# Editing a nanobody against a DUF6455 domain-containing protein

The target is a DUF6455 domain-containing protein from Thalassovita.

Target sequence: MSFFDRLVRTVDLMPRLAQRLGINWQNRIDRDPYGAAEYRDALMRCAQCSNDGACRRWIEQVHTADAPPDYCANHALLLRLRDETRAEAAKTTAEPQD

Starting nanobody, numbered sequentially rather than by an antibody scheme: QVQLQESGGGLVQAGGSLRVSCAASGRTFGLSIHAWFRQAPGKEREFLAAMLLRRVVFYGDSVRGRFTISRDYAKNSVDLQLDGLRPEDTAVYYCAAVESWENRRSLEPQFYWGQGTQVTVSS

Predicted structure:
């Protein structure tokens, strides 16, 4: 299976998994100067991942979650982005920054 | 239905440049990946470049640094700039597109292909 075939097979998994954690990759790509590079690196990890079937089933069964599956090659990255997203949301509902 | 039409091929001398364009029509809002391939006679189809979201691009090893994929919003096309052309770049150049993650329920690739545009590089 070629790299491009692996990319096509897995390209939708990581952003859908991230959405279950409350992460919006499009906003991160648009706002963060390094966002596109992070996204590309995460997709590279998914293209090499052998757990795409399990990941697909998890996405279909899970609509919200606190953490990605243990097997996810992007586990540490997604936890960091989840925490950053939650911190941003907390500022929006709290007193504006002093 | 998605229809893809390549344009911009032609004859060019070695060391020259050419820009090939891929226009998509039909239900194009569902496309998530745009890609360029080429195929020379007697050879397998070769991956050249892919564009996903803004600024998220991938290149094949043989063309890295010489070819540049970009979106032309005025023409609503995905273009491939071919620089430093060599006779071995002679091939039919194909554009391809893949449906967005929102419209797919299967992990099997689902491609749309153009009919191709010939690029010929003379020595």
């Amino acid at each position: 299976m070629s790299f491009f075939d692996r990319l096509v097979r897995t390209v939708d998994l990581m952003p859908r998994l991230a959405q279950r954690l409350g992460i919006n990759w499009q906003n991160r790509i648009d706002r963060d100067p390094y966002g596109a590079a992070e996204y590309r690196d995460a997709l590279m990890r998914c293209a090499q991942c052998s757990n795409d079937g399990a990941c697909r089933r998890w996405i279909e069964q899970v609509h919200t979650a606190d953490a990605p599956p243990d097997y996810c090659a992007n586990h540490a990255l997604l936890l960091r982005l989840r925490d950053e997203t939650r911190a941003e949301a907390a500022k929006t509902t709290a007193e504006p920054q002093d | 239905q998605v229809q893809l039409q390549e344009s911009g091929g032609g004859l060019v001398q070695a060391g020259g440049s050419l820009r090939v364009s891929c226009a998509a029509s039909g239900r194009t809002f569902g496309l998530s990946i745009h890609a360029w391939f080429r195929q020379a006679p007697g050879k397998e189809r070769e991956f050249l470049a892919a564009m996903l979201l803004r600024r998220v691009v991938f290149y094949g090893d043989s063309v890295r640094g010489r070819f540049t994929i970009s979106r032309d919003y005025a023409k609503n096309s995905v273009d491939l700039q071919l620089d430093g052309l060599r006779p071995e770049d002679t091939a039919v150049y194909y554009c391809a597109a893949v449906e967005s993650w929102e419209n797919r329920r299967s992990l099997e690739p689902q491609f749309y292909w153009g009919q191709g545009t010939q690029v010929t590089v003379s020595s």

Every structure and every change in binding described here is computed, not measured.

## 1. Rate the binder edits S100H and P109I: do they help, hurt, or make no difference?

They are predicted to help. In CDR3, S100 only grazes target D12, whereas the larger histidine hydrogen-bonds to the backbone of target V8 and rests against V11. I109 keeps the proline's contact with V8. Histidine's reach plausibly outweighs binder W101 losing D12, though neither edit is tested alone. This mutant becomes the baseline, the design to beat.

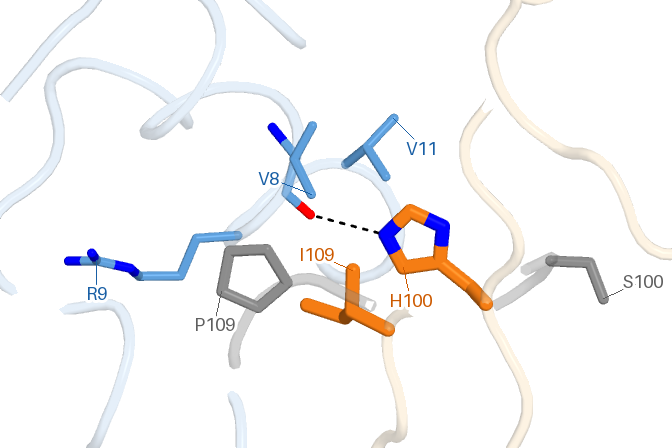
S100H and P109I beside target V8, R9 and V11, with old side chains gray, new ones orange and target residues blue. The close-ups each come from a single predicted structure, whose polar contacts are dashed; the discussion ignores those that don't recur across predictions.

## 2. What happens to binding with A35G, R55D, F58L and F111M?

It probably deteriorates sharply. In CDR2, leucine keeps target L7 and R40 but gives up the phenylalanine's contacts with F3, L43 and M44. G35 loses target F4, M111 loses V8, and D55 loses I29 and A36. Thinner hydrophobic packing is a likely cause, and the baseline stays.

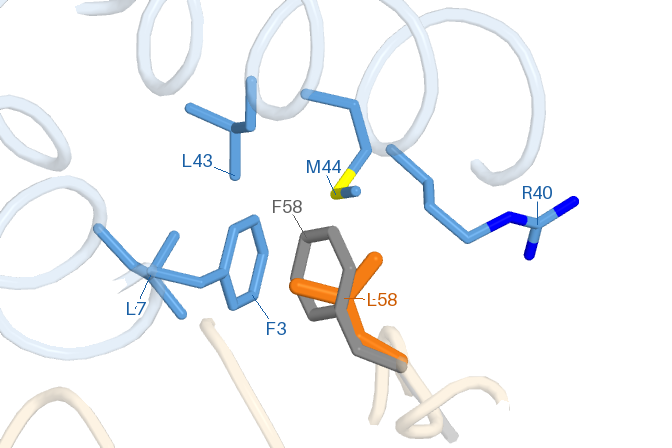
F58L with target F3, L7, R40, L43 and M44.

## 3. Is binding preserved, improved, or reduced following R55K and L107P?

It is predicted to be preserved. Lysine, long and positive like arginine, retains the hydrogen bond to the backbone of target I29. P107 leaves target D12, which binder W101 picks up, while binder H100 loses its contacts. The changes may offset one another, and neither edit is kept.

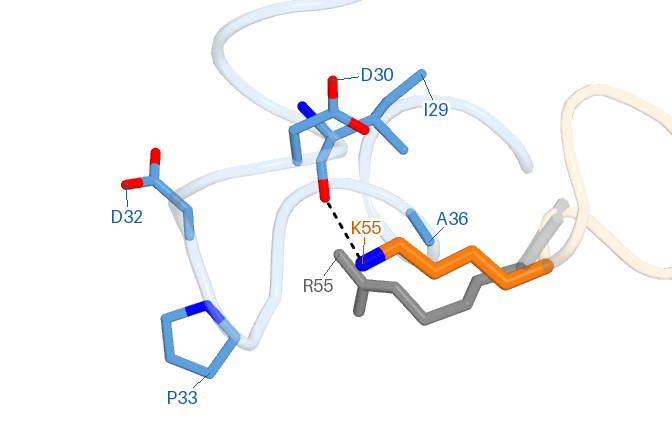
R55K near target I29, D30 and A36.

## 4. Do R55D, E102D, L107I and F111L help, hurt, or come out neutral?

The prediction is neutral. D55 drops the bond to target I29, the shorter D102 loses a salt bridge with R16, and L111 only brushes F4. I107 moves from target D12 to R16. The lost contacts seem dispensable or compensated, and the baseline is unchanged.

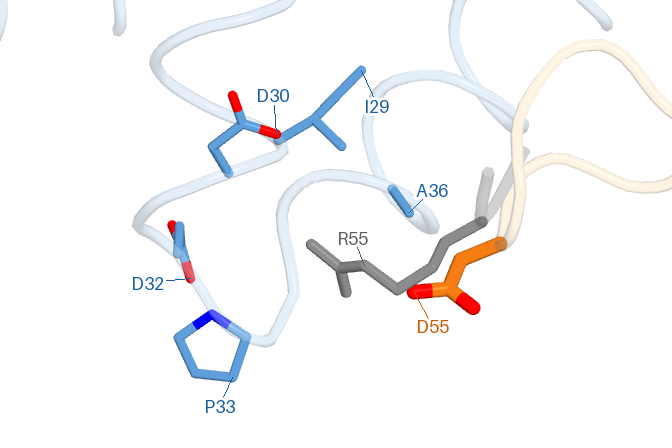
R55D near target I29, D30 and A36.

## 5. What happens when the binder carries F58Y and L107N?

Binding probably weakens. Tyrosine's hydroxyl allows a hydrogen bond to the backbone of target R40, but the contact with L43 goes, and N107 leaves D12. A polar group may fit poorly in the largely greasy patch around binder position 58. Both edits are dropped.

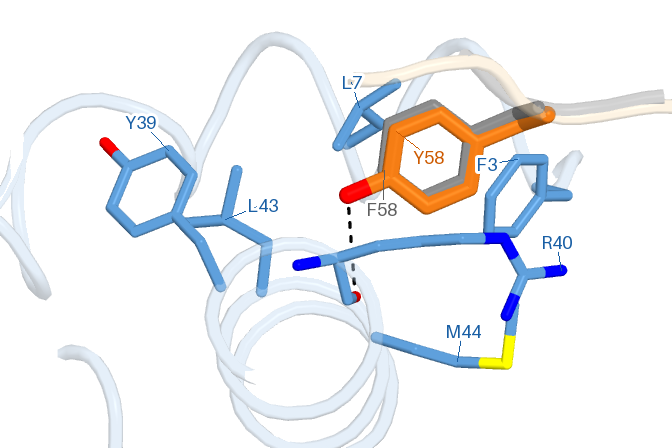
F58Y among target F3, L7, R40, L43 and M44.

## 6. Is binding preserved, improved, or reduced by E102Y and F111R?

It is predicted to improve. Y102 trades a salt bridge with target R16 for hydrogen bonds to both D12 and R16, and lies against the arginine. R111 gives up target F4 and V8 for a salt bridge with D5. Both CDR3 edits appear to suit the charged residues along this helix, and together they form the new baseline.

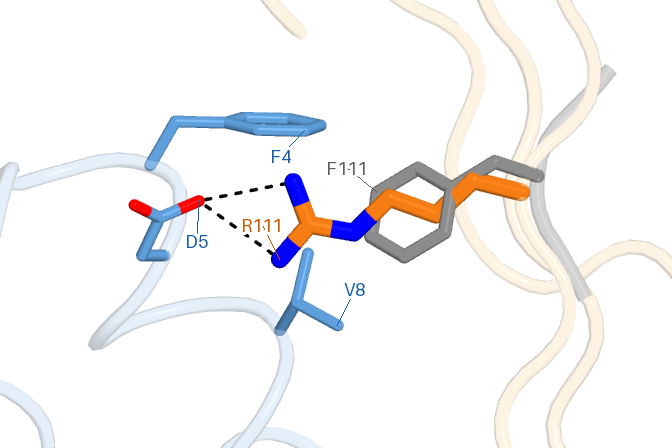
F111R beside target F4, D5 and V8.

## 7. How would you rate R105G with R111Y?

The pair is predicted to hurt. Glycine removes R105's hydrogen bond to the backbone of target E60, and Y111 loses the D5 salt bridge while scarcely reaching V8. Binder H100 also lets go of V8, perhaps because glycine loosens the loop. The baseline holds.

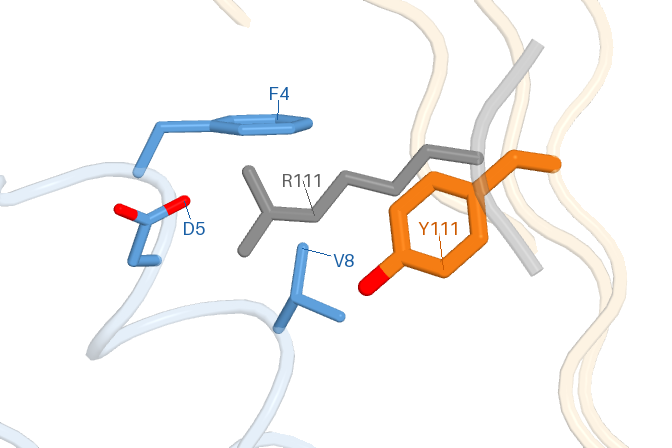
R111Y beside target F4, D5 and V8.

## 8. What becomes of binding with R55Y and F58H?

It probably falls steeply. The smaller, more polar H58 retains only target F3, abandoning L7, R40, L43 and M44. Y55 swaps the I29 hydrogen bond for contacts with target A36, A37 and R40. The binder shifts, suggesting that F58 helps seat it, and the mutant is discarded.

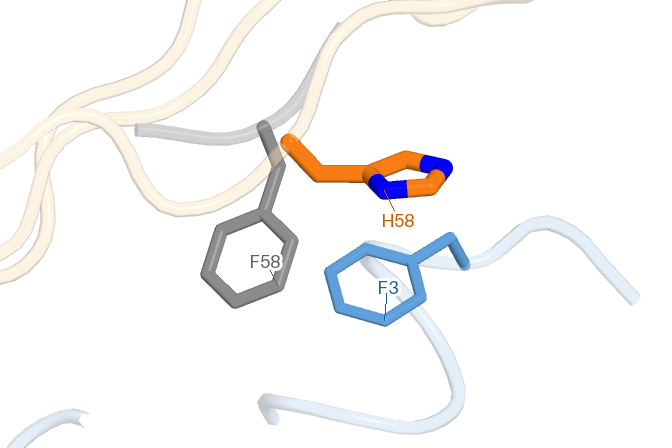
F58H near target F3, with the old binder laid onto the new pose.

## 9. Is binding preserved, improved, or reduced after V56E and L107I?

It is predicted to be greatly reduced. E56 forms a salt bridge with target R40 but loses the valine's contacts with I29, A36 and Y39. I107 meets target P15 and R16, and the binder shifts. Since L107I also appears in a neutral mutant, suspicion falls on placing a charge where valine sat snugly. Neither edit is kept.

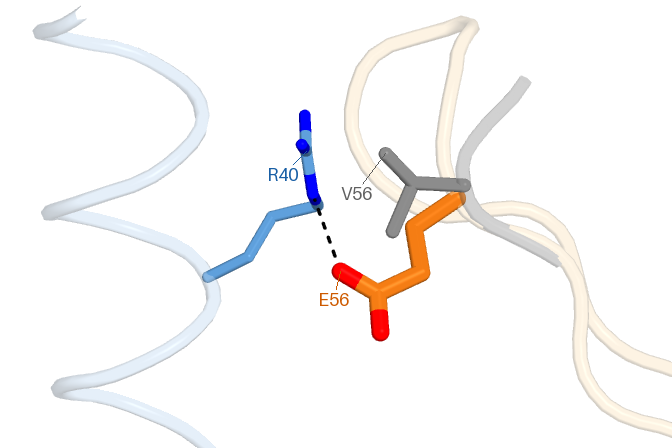
V56E near target R40, with the old binder laid onto the new pose.

## 10. Are F58L and L107F helpful, harmful, or neutral?

They are predicted to be harmful. F107 makes fuller contact with target D12 and R56, but L58 loses F3 and L43. Leucine is hydrophobic too, so the size and flat shape of the ring at 58 seem to matter. The baseline remains.

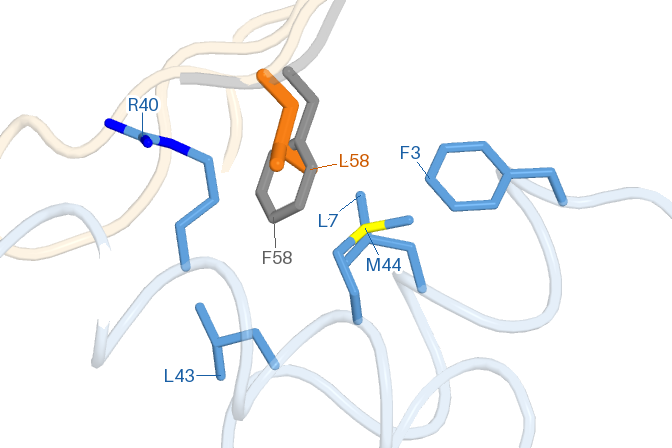
F58L with target F3, L7, R40, L43 and M44.

## 11. What happens to binding with I33N, R55K, V56P and V98I?

It probably deteriorates badly, and the binder docks differently. In CDR1, polar N33 loses the isoleucine's hold on target F4, V8 and V11. P56 makes no lasting contact, K55 sits near the like-charged target R40, and I98 moves from F4 and V8 to V11. Several hydrophobic supports vanish together, so no single edit can be blamed. None is retained.

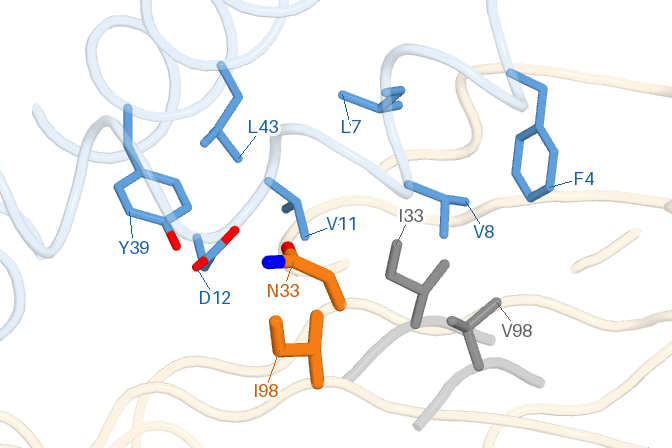
I33N and V98I with target F4, V8, V11, Y39 and L43.

## 12. Is binding preserved, improved, or reduced with R55E, V56M, F58W and H100Y?

It is predicted to drop heavily. The complex is too uncertain for new contacts to be read. Bulkier side chains at binder 56, 58 and 100 may crowd sites that were already filled, but that is conjecture. The baseline stands.

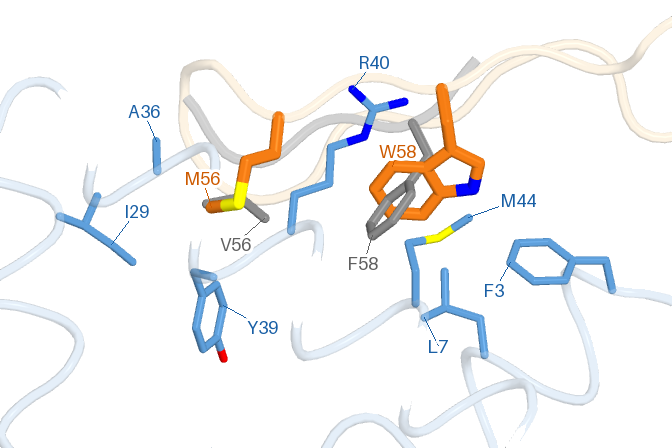
F58W and V56M with target F3, L7, Y39, R40 and M44.

## 13. Would Y102W with I109M help, hurt, or change nothing?

It is expected to hurt considerably. Tryptophan lacks tyrosine's hydroxyl and holds neither target D12 nor R16. M109 moves from target V8 to D12, and binder H100 loses V8 and V11. CDR3 appears to lose its fit along the helix, and both edits are dropped.

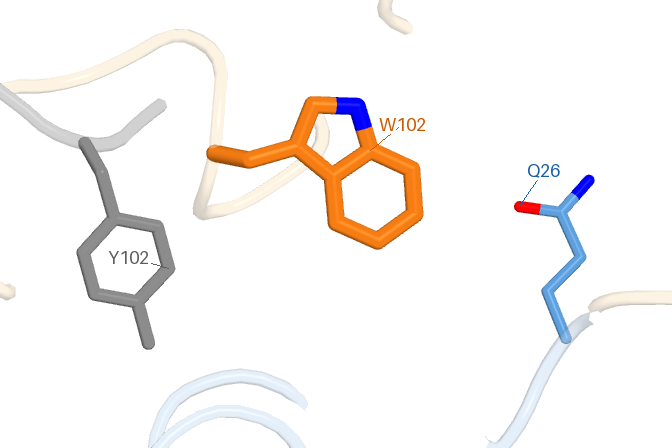
Y102W and target Q26, with the old binder laid onto the new pose.

## 14. What follows from V56I, Y102R, R105G and R111Y?

Binding probably declines. R102 pairs with target D12 but approaches the positive R16, whereas neutral tyrosine could bond to both. I56 loses target I29 and A36, and G105 hardly reaches E60. Y111 does touch target F4 and hydrogen-bond to D5, but binder H100 again loses V8. The baseline is retained.

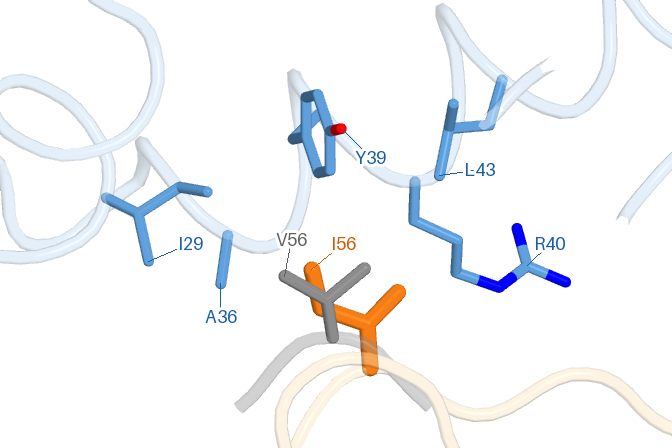
V56I among target I29, A36, Y39, R40 and L43.

## 15. Is binding preserved, improved, or reduced following V57Y and H100L?

A large reduction is predicted. Leucine's side chain cannot make histidine's hydrogen bond to the backbone of target V8, and it ends up against D12. Y57 loses the valine's faint contact with target R40, and the binder shifts. Either edit could be responsible, and neither is kept.

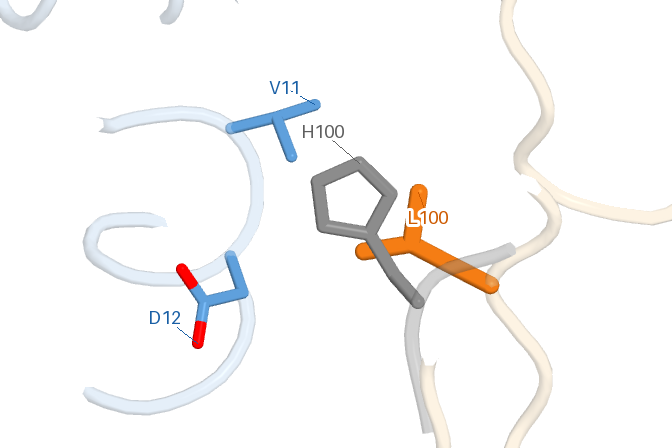
H100L near target V11 and D12, with the old binder laid onto the new pose.

## 16. Rate L53S, R54N, V57T and R111Y: helpful, harmful, or neutral?

They are predicted to be helpful. Y111 lies against target F4 and V8 and hydrogen-bonds to D5, combining phenylalanine's packing with a polar link to arginine's former partner. The CDR2 edits place small polar residues where contact is slight or absent, so contacts say little about their share. R111Y's earlier setbacks both include R105G, which may explain the difference. This mutant becomes the baseline.

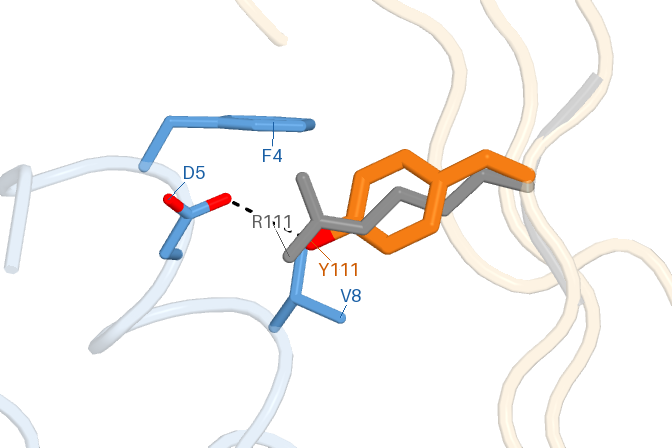
R111Y beside target F4, D5 and V8.

## 17. What happens when the binder carries V98I and Y111K?

Binding probably deteriorates sharply. I98 touches target F4 and V8 just as valine does, while K111 keeps V8 but loses F4 and D5. Lysine may offer too little to either residue, though the isoleucine's extra bulk could also matter. Both edits are dropped.

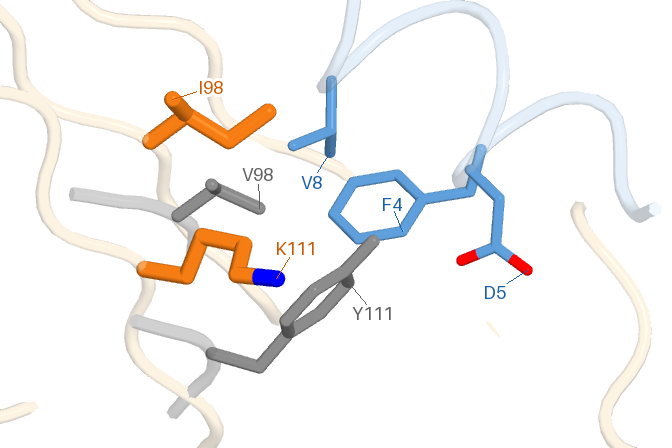
V98I and Y111K beside target F4, D5 and V8.

## What does this target want?

The best design is mutant 16, predicted to bind far better than the start, with a confidently modelled interface. It carries L53S, R54N, V57T, S100H, E102Y, P109I and F111Y.

Final sequence: QVQLQESGGGLVQAGGSLRVSCAASGRTFGLSIHAWFRQAPGKEREFLAAMLSNRVTFYGDSVRGRFTISRDYAKNSVDLQLDGLRPEDTAVYYCAAVEHWYNRRSLEIQYYWGQGTQVTVSS

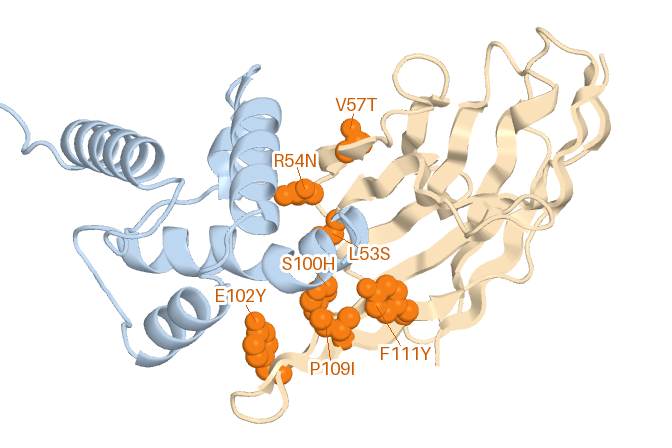
The final complex, with the target pale blue, the binder pale orange and side chains that differ from the start as orange spheres.

The predictions favor hydrophobic cover for target F4, V8 and V11, supplied by binder I33, A35, L52, V98 and I109 and the framework's F37 and F47. They favor phenylalanine at binder 58, spanning target F3, L7, R40, L43 and M44, and a compact valine at 56 against Y39 and R40. Every mutant altering either position fares worse, although always alongside other edits.

In CDR3, they favor rings that also hydrogen-bond: H100 to the backbone of target V8, Y102 to D12 and R16, and Y111 to D5. Binder positions 55 and 107 look more forgiving, and 53, 54 and 57 accept small polar residues.

The predictions argue against resizing F58 or making it polar, putting a charge at 56, or placing tryptophan or arginine at 102. R105G and V98I also warrant caution, since they appear only in mutants that fare worse. A new salt bridge or hydrogen bond is no guarantee of predicted gain when it costs hydrophobic fit.